The target is a dehydratase from Chloroflexales, or possibly one domain of it.

Target sequence: MRYYDDIHVGEALPELEVSALVADDFVRYADASDDHNPLHVDDAHARSTGLDGVIAHGMLVMGQLGRVAVELAGPTGLRSLSTRFRDKTRPGDELRCGGTITAAYERDGQGIVEAELWARGIDGSLKASGALVAALPRRQ

Starting nanobody, numbered sequentially rather than by an antibody scheme: DVQLVESGGGLVQPGGSLRLSCAASESLDSFDTLAWYRQGPGEQRELVAVISAFGYTNYADSVKGRFTISRDNAKNMVYLLMSNLRPEDTAVYYCNRFKGEPWGQGTQVTVSS

A model of the two together, with the target as the first chain:
């Protein structure tokens, strides 16, 4: 968690590296989330739709942006988090997740920070995007 | 790709007003922070005004109190209302995403008596 006083607009957030997931991880996520869409768990079905195989759940990928947000603000500092799916993620794809501080200001005695968020494959392709609003602690 | 096109520049006397417009060719990402920049003769491009995805605005000290940035996501438009213009506001004005590329052609504002 960061102090508001240490935030600089334009600064890059520390990147989160997400290890390459295998197809079995998608099955585990399907069980945990109760989202059993065959695109995520049945390779033959996914290929029949023109894909190269199963793909990750959009929410699994977008959830990684939540980890970046909580690392910045903590669970109690996060005021708003919005995310959007951009592209599919395949087994073996590694992800890097990060963001950029886009605003820092005081409002109602609180240090408010805004950031843009992204999740990208190692090829640079954008898998998910987002934005956050957080209240960070201030030093005395 | 979204293209941003600036318009509304022109010649104006000191103390006058102009409204710059920035039109996107397609839907803007509502998460984007949007900005106006300017580049005067022989100067580097500088940030003039920014509006965040959540409506927070900030301005360069040199224009604070005189310029107002706004956005209309439904119309894919960004605006810069400039009032009480001064000769030092003479520049080519550019619209972009905050720290974005590429740059458009911009719109010339000339403040001269």
């Amino acid at each position: 968690m960061r102090y508001y006083d240490d935030i600089h607009v334009g600064e890059a957030l520390p990147e989160l590296e997400v290890s390459a997931l295998v197809a079995d991880d998608f099955v585990r996520y399907a069980d945990a989330s109760d989202d059993h869409n065959p695109l995520h768990v049945d390779d033959a079905h996914a290929r029949s739709t023109g894909l190269d195989g199963v793909i990750a759940h959009g929410m699994l990928v977008m959830g990684q942006l939540g980890r970046v947000a909580v690392e910045l603000a903590g669970p109690t500092g996060l005021r708003s988090l919005s995310t959007r799916f951009r592209d599919k993620t395949r087994p073996g794809d590694e992800l890097r997740c990060g963001g950029t501080i886009t605003a820092a200001y005081e409002r109602d005695g609180q240090g408010i920070v805004e950031a843009e968020l992204w999740a990208r494959g190692i090829d640079g392709s954008l898998k998910a995007s987002g934005a956050l609003v957080a209240a960070l602690p201030r030093r005395q | 790709d979204v293209q941003l096109v600036e318009s509304g520049g022109g010649l104006v006397q000191p103390g006058g007003s102009l409204r710059l417009s920035c039109a996107a060719s397609e839907s803007l990402d509502s998460f984007d922070t949007l900005a106006w920049y300017r580049q005067g003769p022989g100067e580097q491009r500088e940030l003039v005004a920014v509006i965040s995805a959540f409506g927070y605005t900030n301005y360069a000290d040199s224009v604070k109190g005189r310029f107002t940035i706004s956005r209309d996501n439904a119309k894919n438009m960004v605006y810069l209302l400039m009032s009480n213009l001064r000769p030092e506001d003479t520049a080519v004005y550019y619209c972009n995403r905050f720290k974005g590329e590429p740059w458009g052609q911009g719109t010339q504002v000339t403040v001269s008596s």

All structures and binding outcomes here are predictions, untested by experiment.

The first round makes the substitution F31W in the binder's CDR1, where F31 rests against target S82, T83, R84, S129, G130 and A131. Is the variant predicted to bind less or more avidly than the starting design, our initial reference? Less avidly. No reliable binding pose emerges, perhaps because tryptophan is too bulky for this patch of strands.

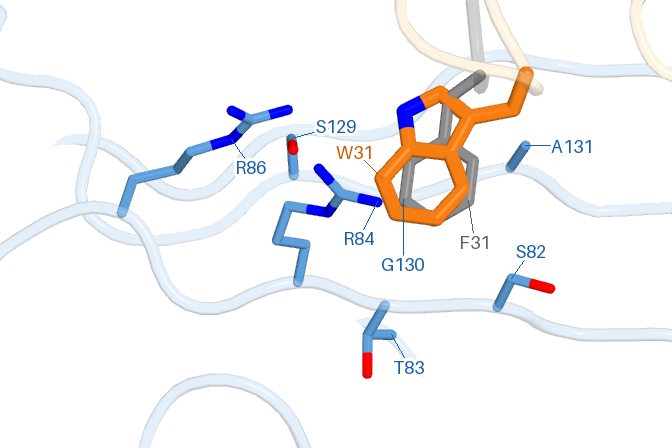
F31W near target S82, T83, R84 and S129 to A131, with the old side chain gray, the new one orange and target residues blue. Throughout, dashed lines are the polar contacts of just the one model drawn; the text goes by what most predictions agree on, which may be fewer bonds.

Also in CDR1, D32F replaces an aspartate lying close to the target's similarly charged E116. In which direction does modelled binding move? Upward, and the variant becomes the reference. F32 only grazes E116, but binder R97 gains a salt bridge to it. Removing the repulsion probably helps, though the ring itself may also matter.

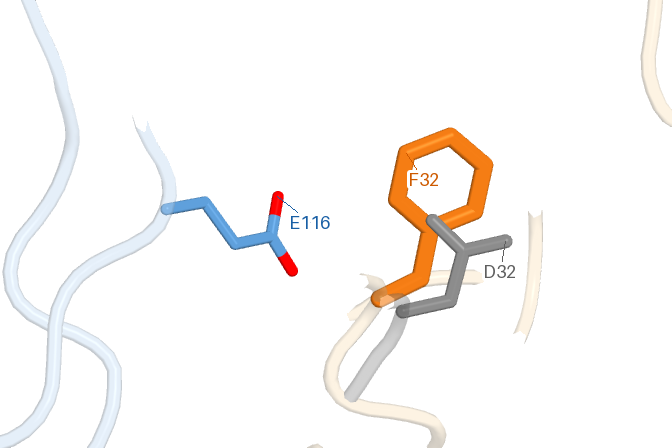
D32F beside target E116.

The next round combines D29E and F31I in CDR1 with Y56H in CDR2. D29 has no steady contact in this reference, F31 covers its strand patch, and Y56 lies on target A103 and Y105. What is the expected affinity change? An increase, so all three are carried forward. I31 keeps the patch except A131, and H56 stays on Y105. Target R84 gains backbone hydrogen bonds with binder E29 and S27 and a salt bridge with E26. CDR1 may be settling better around this arginine, but no single substitution can take the credit.

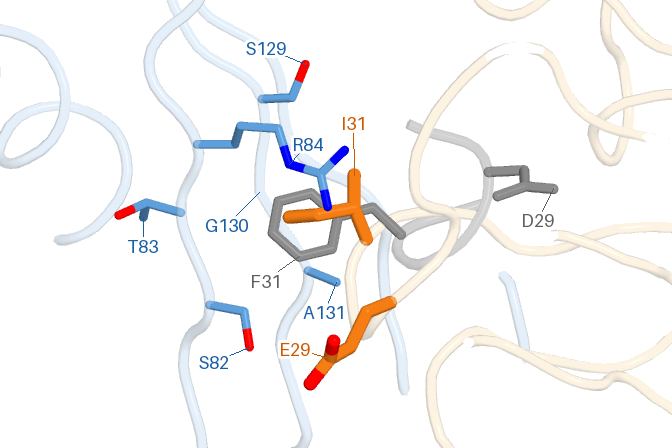
F31I and D29E with target S82, T83, R84 and S129 to A131.

Binder F54, in CDR2, sits against target E114, A131, L132 and V133. Should we expect F54I to bind less or more avidly than the reference? Far less avidly. The complex has no dependable pose, suggesting that a branched side chain cannot replace the flat ring on this largely nonpolar surface.

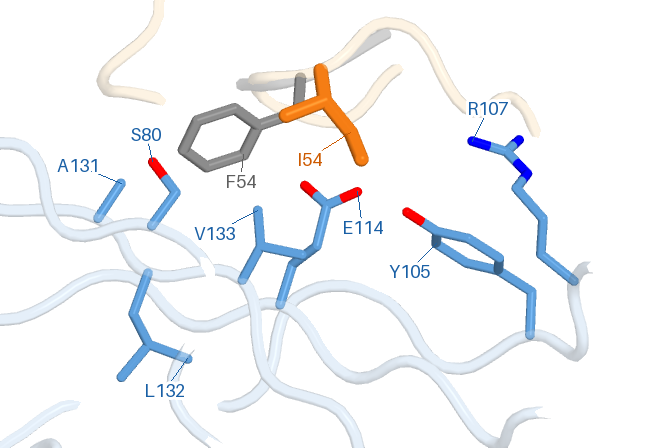
F54I, overlaid on the reference pose, near target E114, A131, L132 and V133.

F54V puts a smaller side chain in place of the same ring. Which way does predicted binding go? Sharply downward. V54 merely brushes target Y105, E114 and V133, and binder E26, S27 and I31 lose their contacts with R84. The ring therefore seems to help position the whole nanobody.

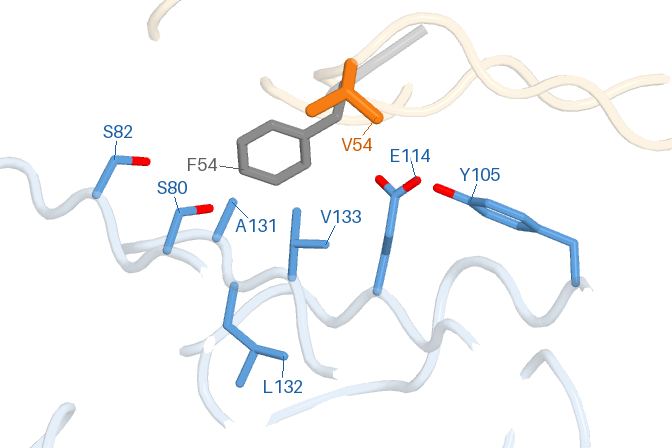
F54V with target Y105, E114 and A131 to V133.

Now I31V, S52P and H56Y come together. I31 covers the CDR1 patch, S52 in CDR2 hydrogen-bonds to target E114, and H56 touches Y105. What happens to computed affinity? It falls steeply, leaving no credible pose. Proline lacks serine's hydroxyl and valine offers less surface than isoleucine, but their effects cannot be separated. The reference stands.

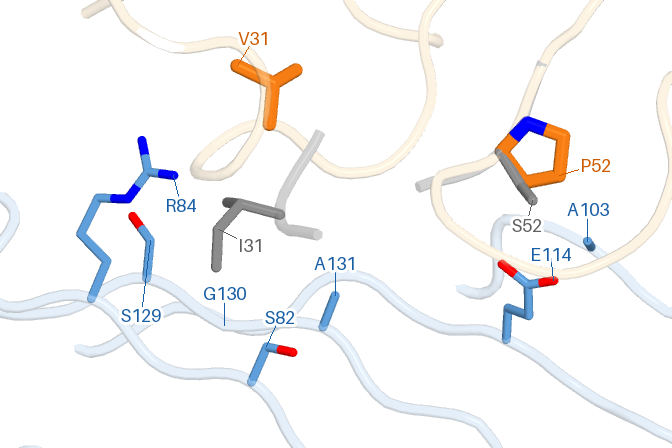
I31V and S52P, overlaid on the reference pose, near target S82, R84, E114 and S129 to A131.

T33I alters a CDR1 residue that leans on target T102 and makes a backbone hydrogen bond with E116. Is the modelled binding less or more avid? Much less avid, with no convincing placement on the target. A larger, wholly nonpolar side chain may fit poorly at this close, polar contact.

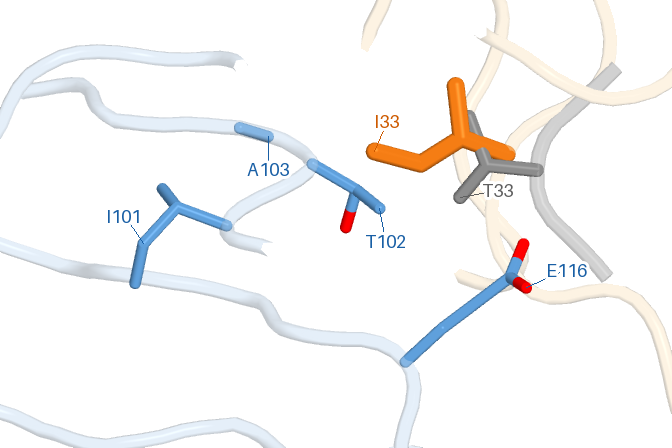
T33I, overlaid on the reference pose, near target I101, T102, A103 and E116.

Another round rewrites three neighbors with I31R, F32K and T33S. I31 lies on its patch, F32 skims target R84, R86 and E116, and T33 meets T102 and E116. In which direction is binding expected to shift? Far downward, and the pose becomes uncertain. Two new positive charges near the target's arginines are a plausible cause, although serine also gives up a methyl group.

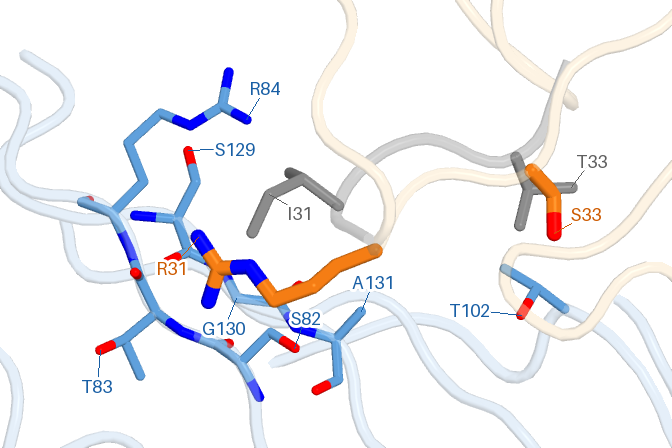
I31R and T33S, overlaid on the reference pose, near target S82, R84, T102 and S129 to A131.

E29Q, F32I and F98Y span two loops. E29 has its backbone hydrogen bond with target R84, F32 makes only glancing contacts, and F98 in CDR3 nestles against V9, G10 and T102. What is the predicted affinity change? A large decrease, without a trustworthy pose. The variant loses a charge, loses a ring and adds a hydroxyl at a nonpolar contact, and this round cannot tell which matters.

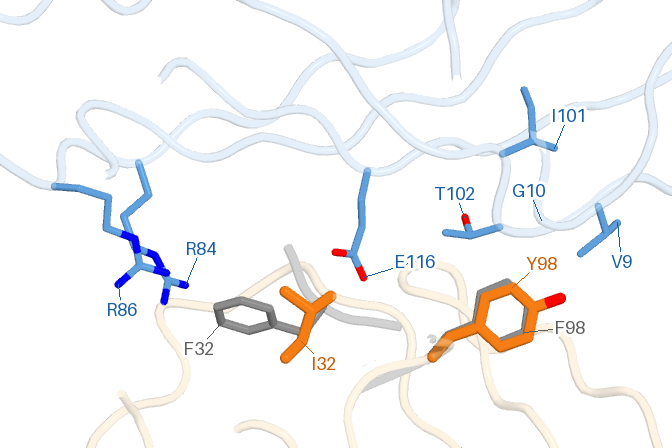
F98Y and F32I, overlaid on the reference pose, near target V9, G10, R84, T102 and E116.

F98V changes only the ring touching target V9, G10 and T102. Would the variant be expected to bind less or more avidly? Far less avidly, and no secure pose is found. Valine is probably too short to span the target's loop and the neighboring strand.

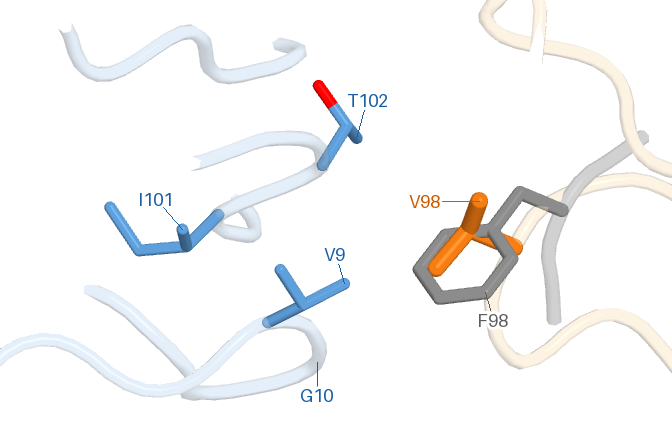
F98V with target V9, G10, I101 and T102.

Next come S52L, F54Y and R97K. S52 bonds to target E114, F54 covers the surface around V133, and R97 in CDR3 pairs with E116. Where does computed binding head? Steeply downward, with no well-defined pose. Leucine cannot make serine's side-chain hydrogen bond, tyrosine adds a polar tip, and lysine changes the salt bridge's geometry. Any of these could contribute, and none is kept.

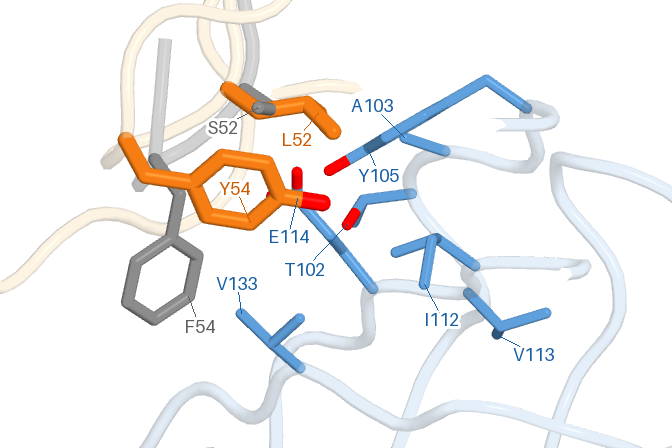
F54Y and S52L, overlaid on the reference pose, near target A103, Y105, E114 and V133.

L28I changes a CDR1 residue with no lasting target contact. What affinity change is expected? An increase, making this the new reference. I28 has no lasting contact either, so the contacts do not explain the gain. An effect on loop shape is one possibility.

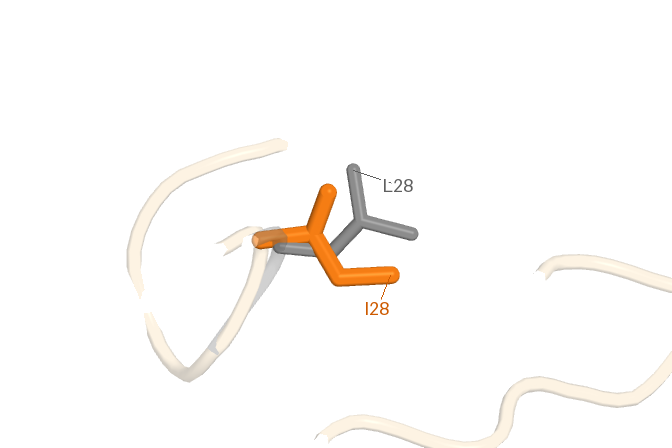
L28I, with no target residue close enough to be drawn.

F32I is now tried alone, replacing the ring that lightly touches target R84, R86 and E116. Is it predicted to bind less or more avidly than the reference? Much less avidly. I32 just brushes E116, and such faint contacts hardly explain the drop. Since isoleucine is also uncharged, phenylalanine seems to do more than remove the original repulsion, perhaps by supporting the loop.

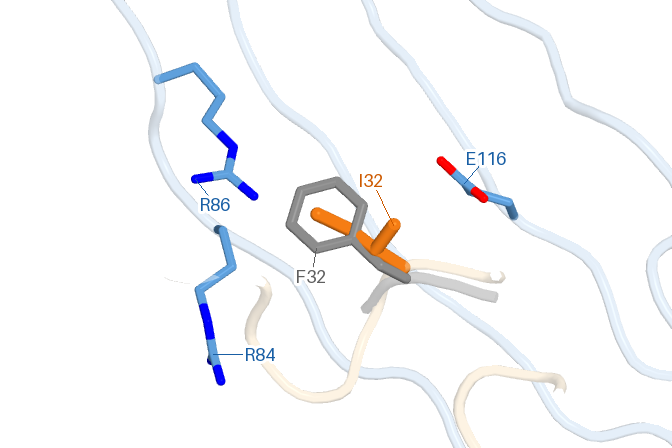
F32I with target R84, R86 and E116.

A53D changes a small CDR2 residue at the edge of target E114 and A131. Which direction does modelled binding take? Strongly downward, and no reliable pose remains. Aspartate likely brings unwelcome bulk and negative charge next to E114.

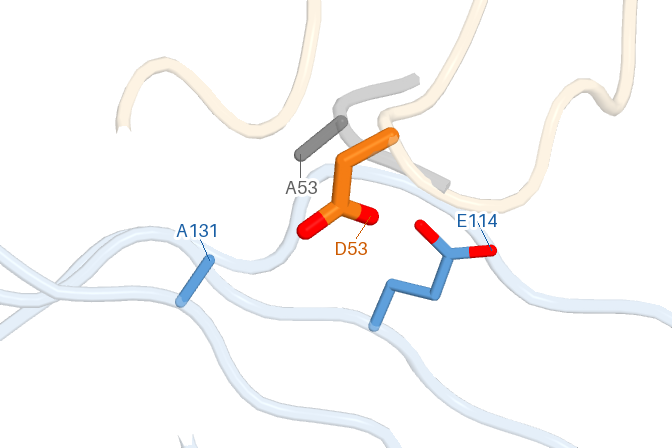
A53D, overlaid on the reference pose, beside target E114 and A131.

I31L swaps isomers at the position touching target S82, T83, R84, S129 and G130. What is the expected effect on affinity? A decrease, so I31 stays. L31 reaches A131 but loses S129. Binder E29 gains a salt bridge to R84, while the E26 salt bridge and the backbone hydrogen bonds from S27 and E29 disappear. The different branching may shift CDR1 enough to disturb that network.

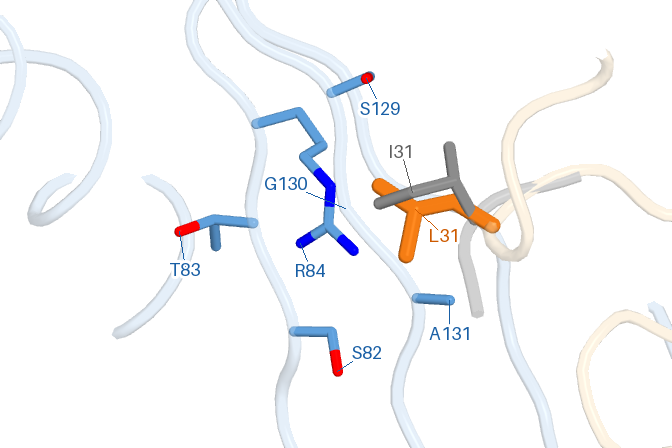
I31L with target S82, T83, R84 and S129 to A131.

The best design overall carries L28I, D29E, F31I, D32F and Y56H. Its modelled interface is confident, and it is predicted to bind far better than the starting nanobody.

Final sequence: DVQLVESGGGLVQPGGSLRLSCAASESIESIFTLAWYRQGPGEQRELVAVISAFGHTNYADSVKGRFTISRDNAKNMVYLLMSNLRPEDTAVYYCNRFKGEPWGQGTQVTVSS

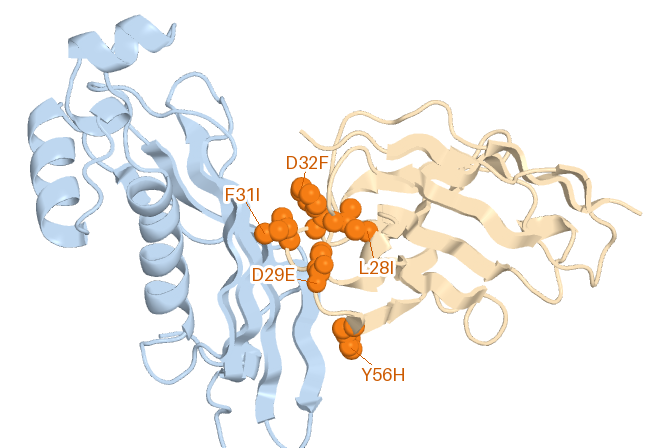
The final complex, with the target pale blue, the binder pale orange and side chains that differ from the start as orange spheres.

For this target, the predictions favor three hydrophobic anchors on the binder: isoleucine at 31 on the strands around target T83 and G130, phenylalanine at 54 on A131 to V133, and phenylalanine at 98 on V9, G10 and T102. Around them, the favored design meets target charges with polar partners. Binder E26, S27 and E29 engage R84, with E26 also reaching R86, while S52 bonds to E114, and T33 and R97 engage E116. H56 adds contact with target A103 and Y105. Binder F32 and I28 are preferred despite little or no direct contact.

The predictions argue against acidic residues at 32 or 53, which lie near the target's glutamates, against tryptophan or leucine at 31, and against isoleucine in place of T33. They also disfavor exchanging the rings at 32, 54 or 98 for small branched side chains, so shape appears to matter as well as hydrophobicity.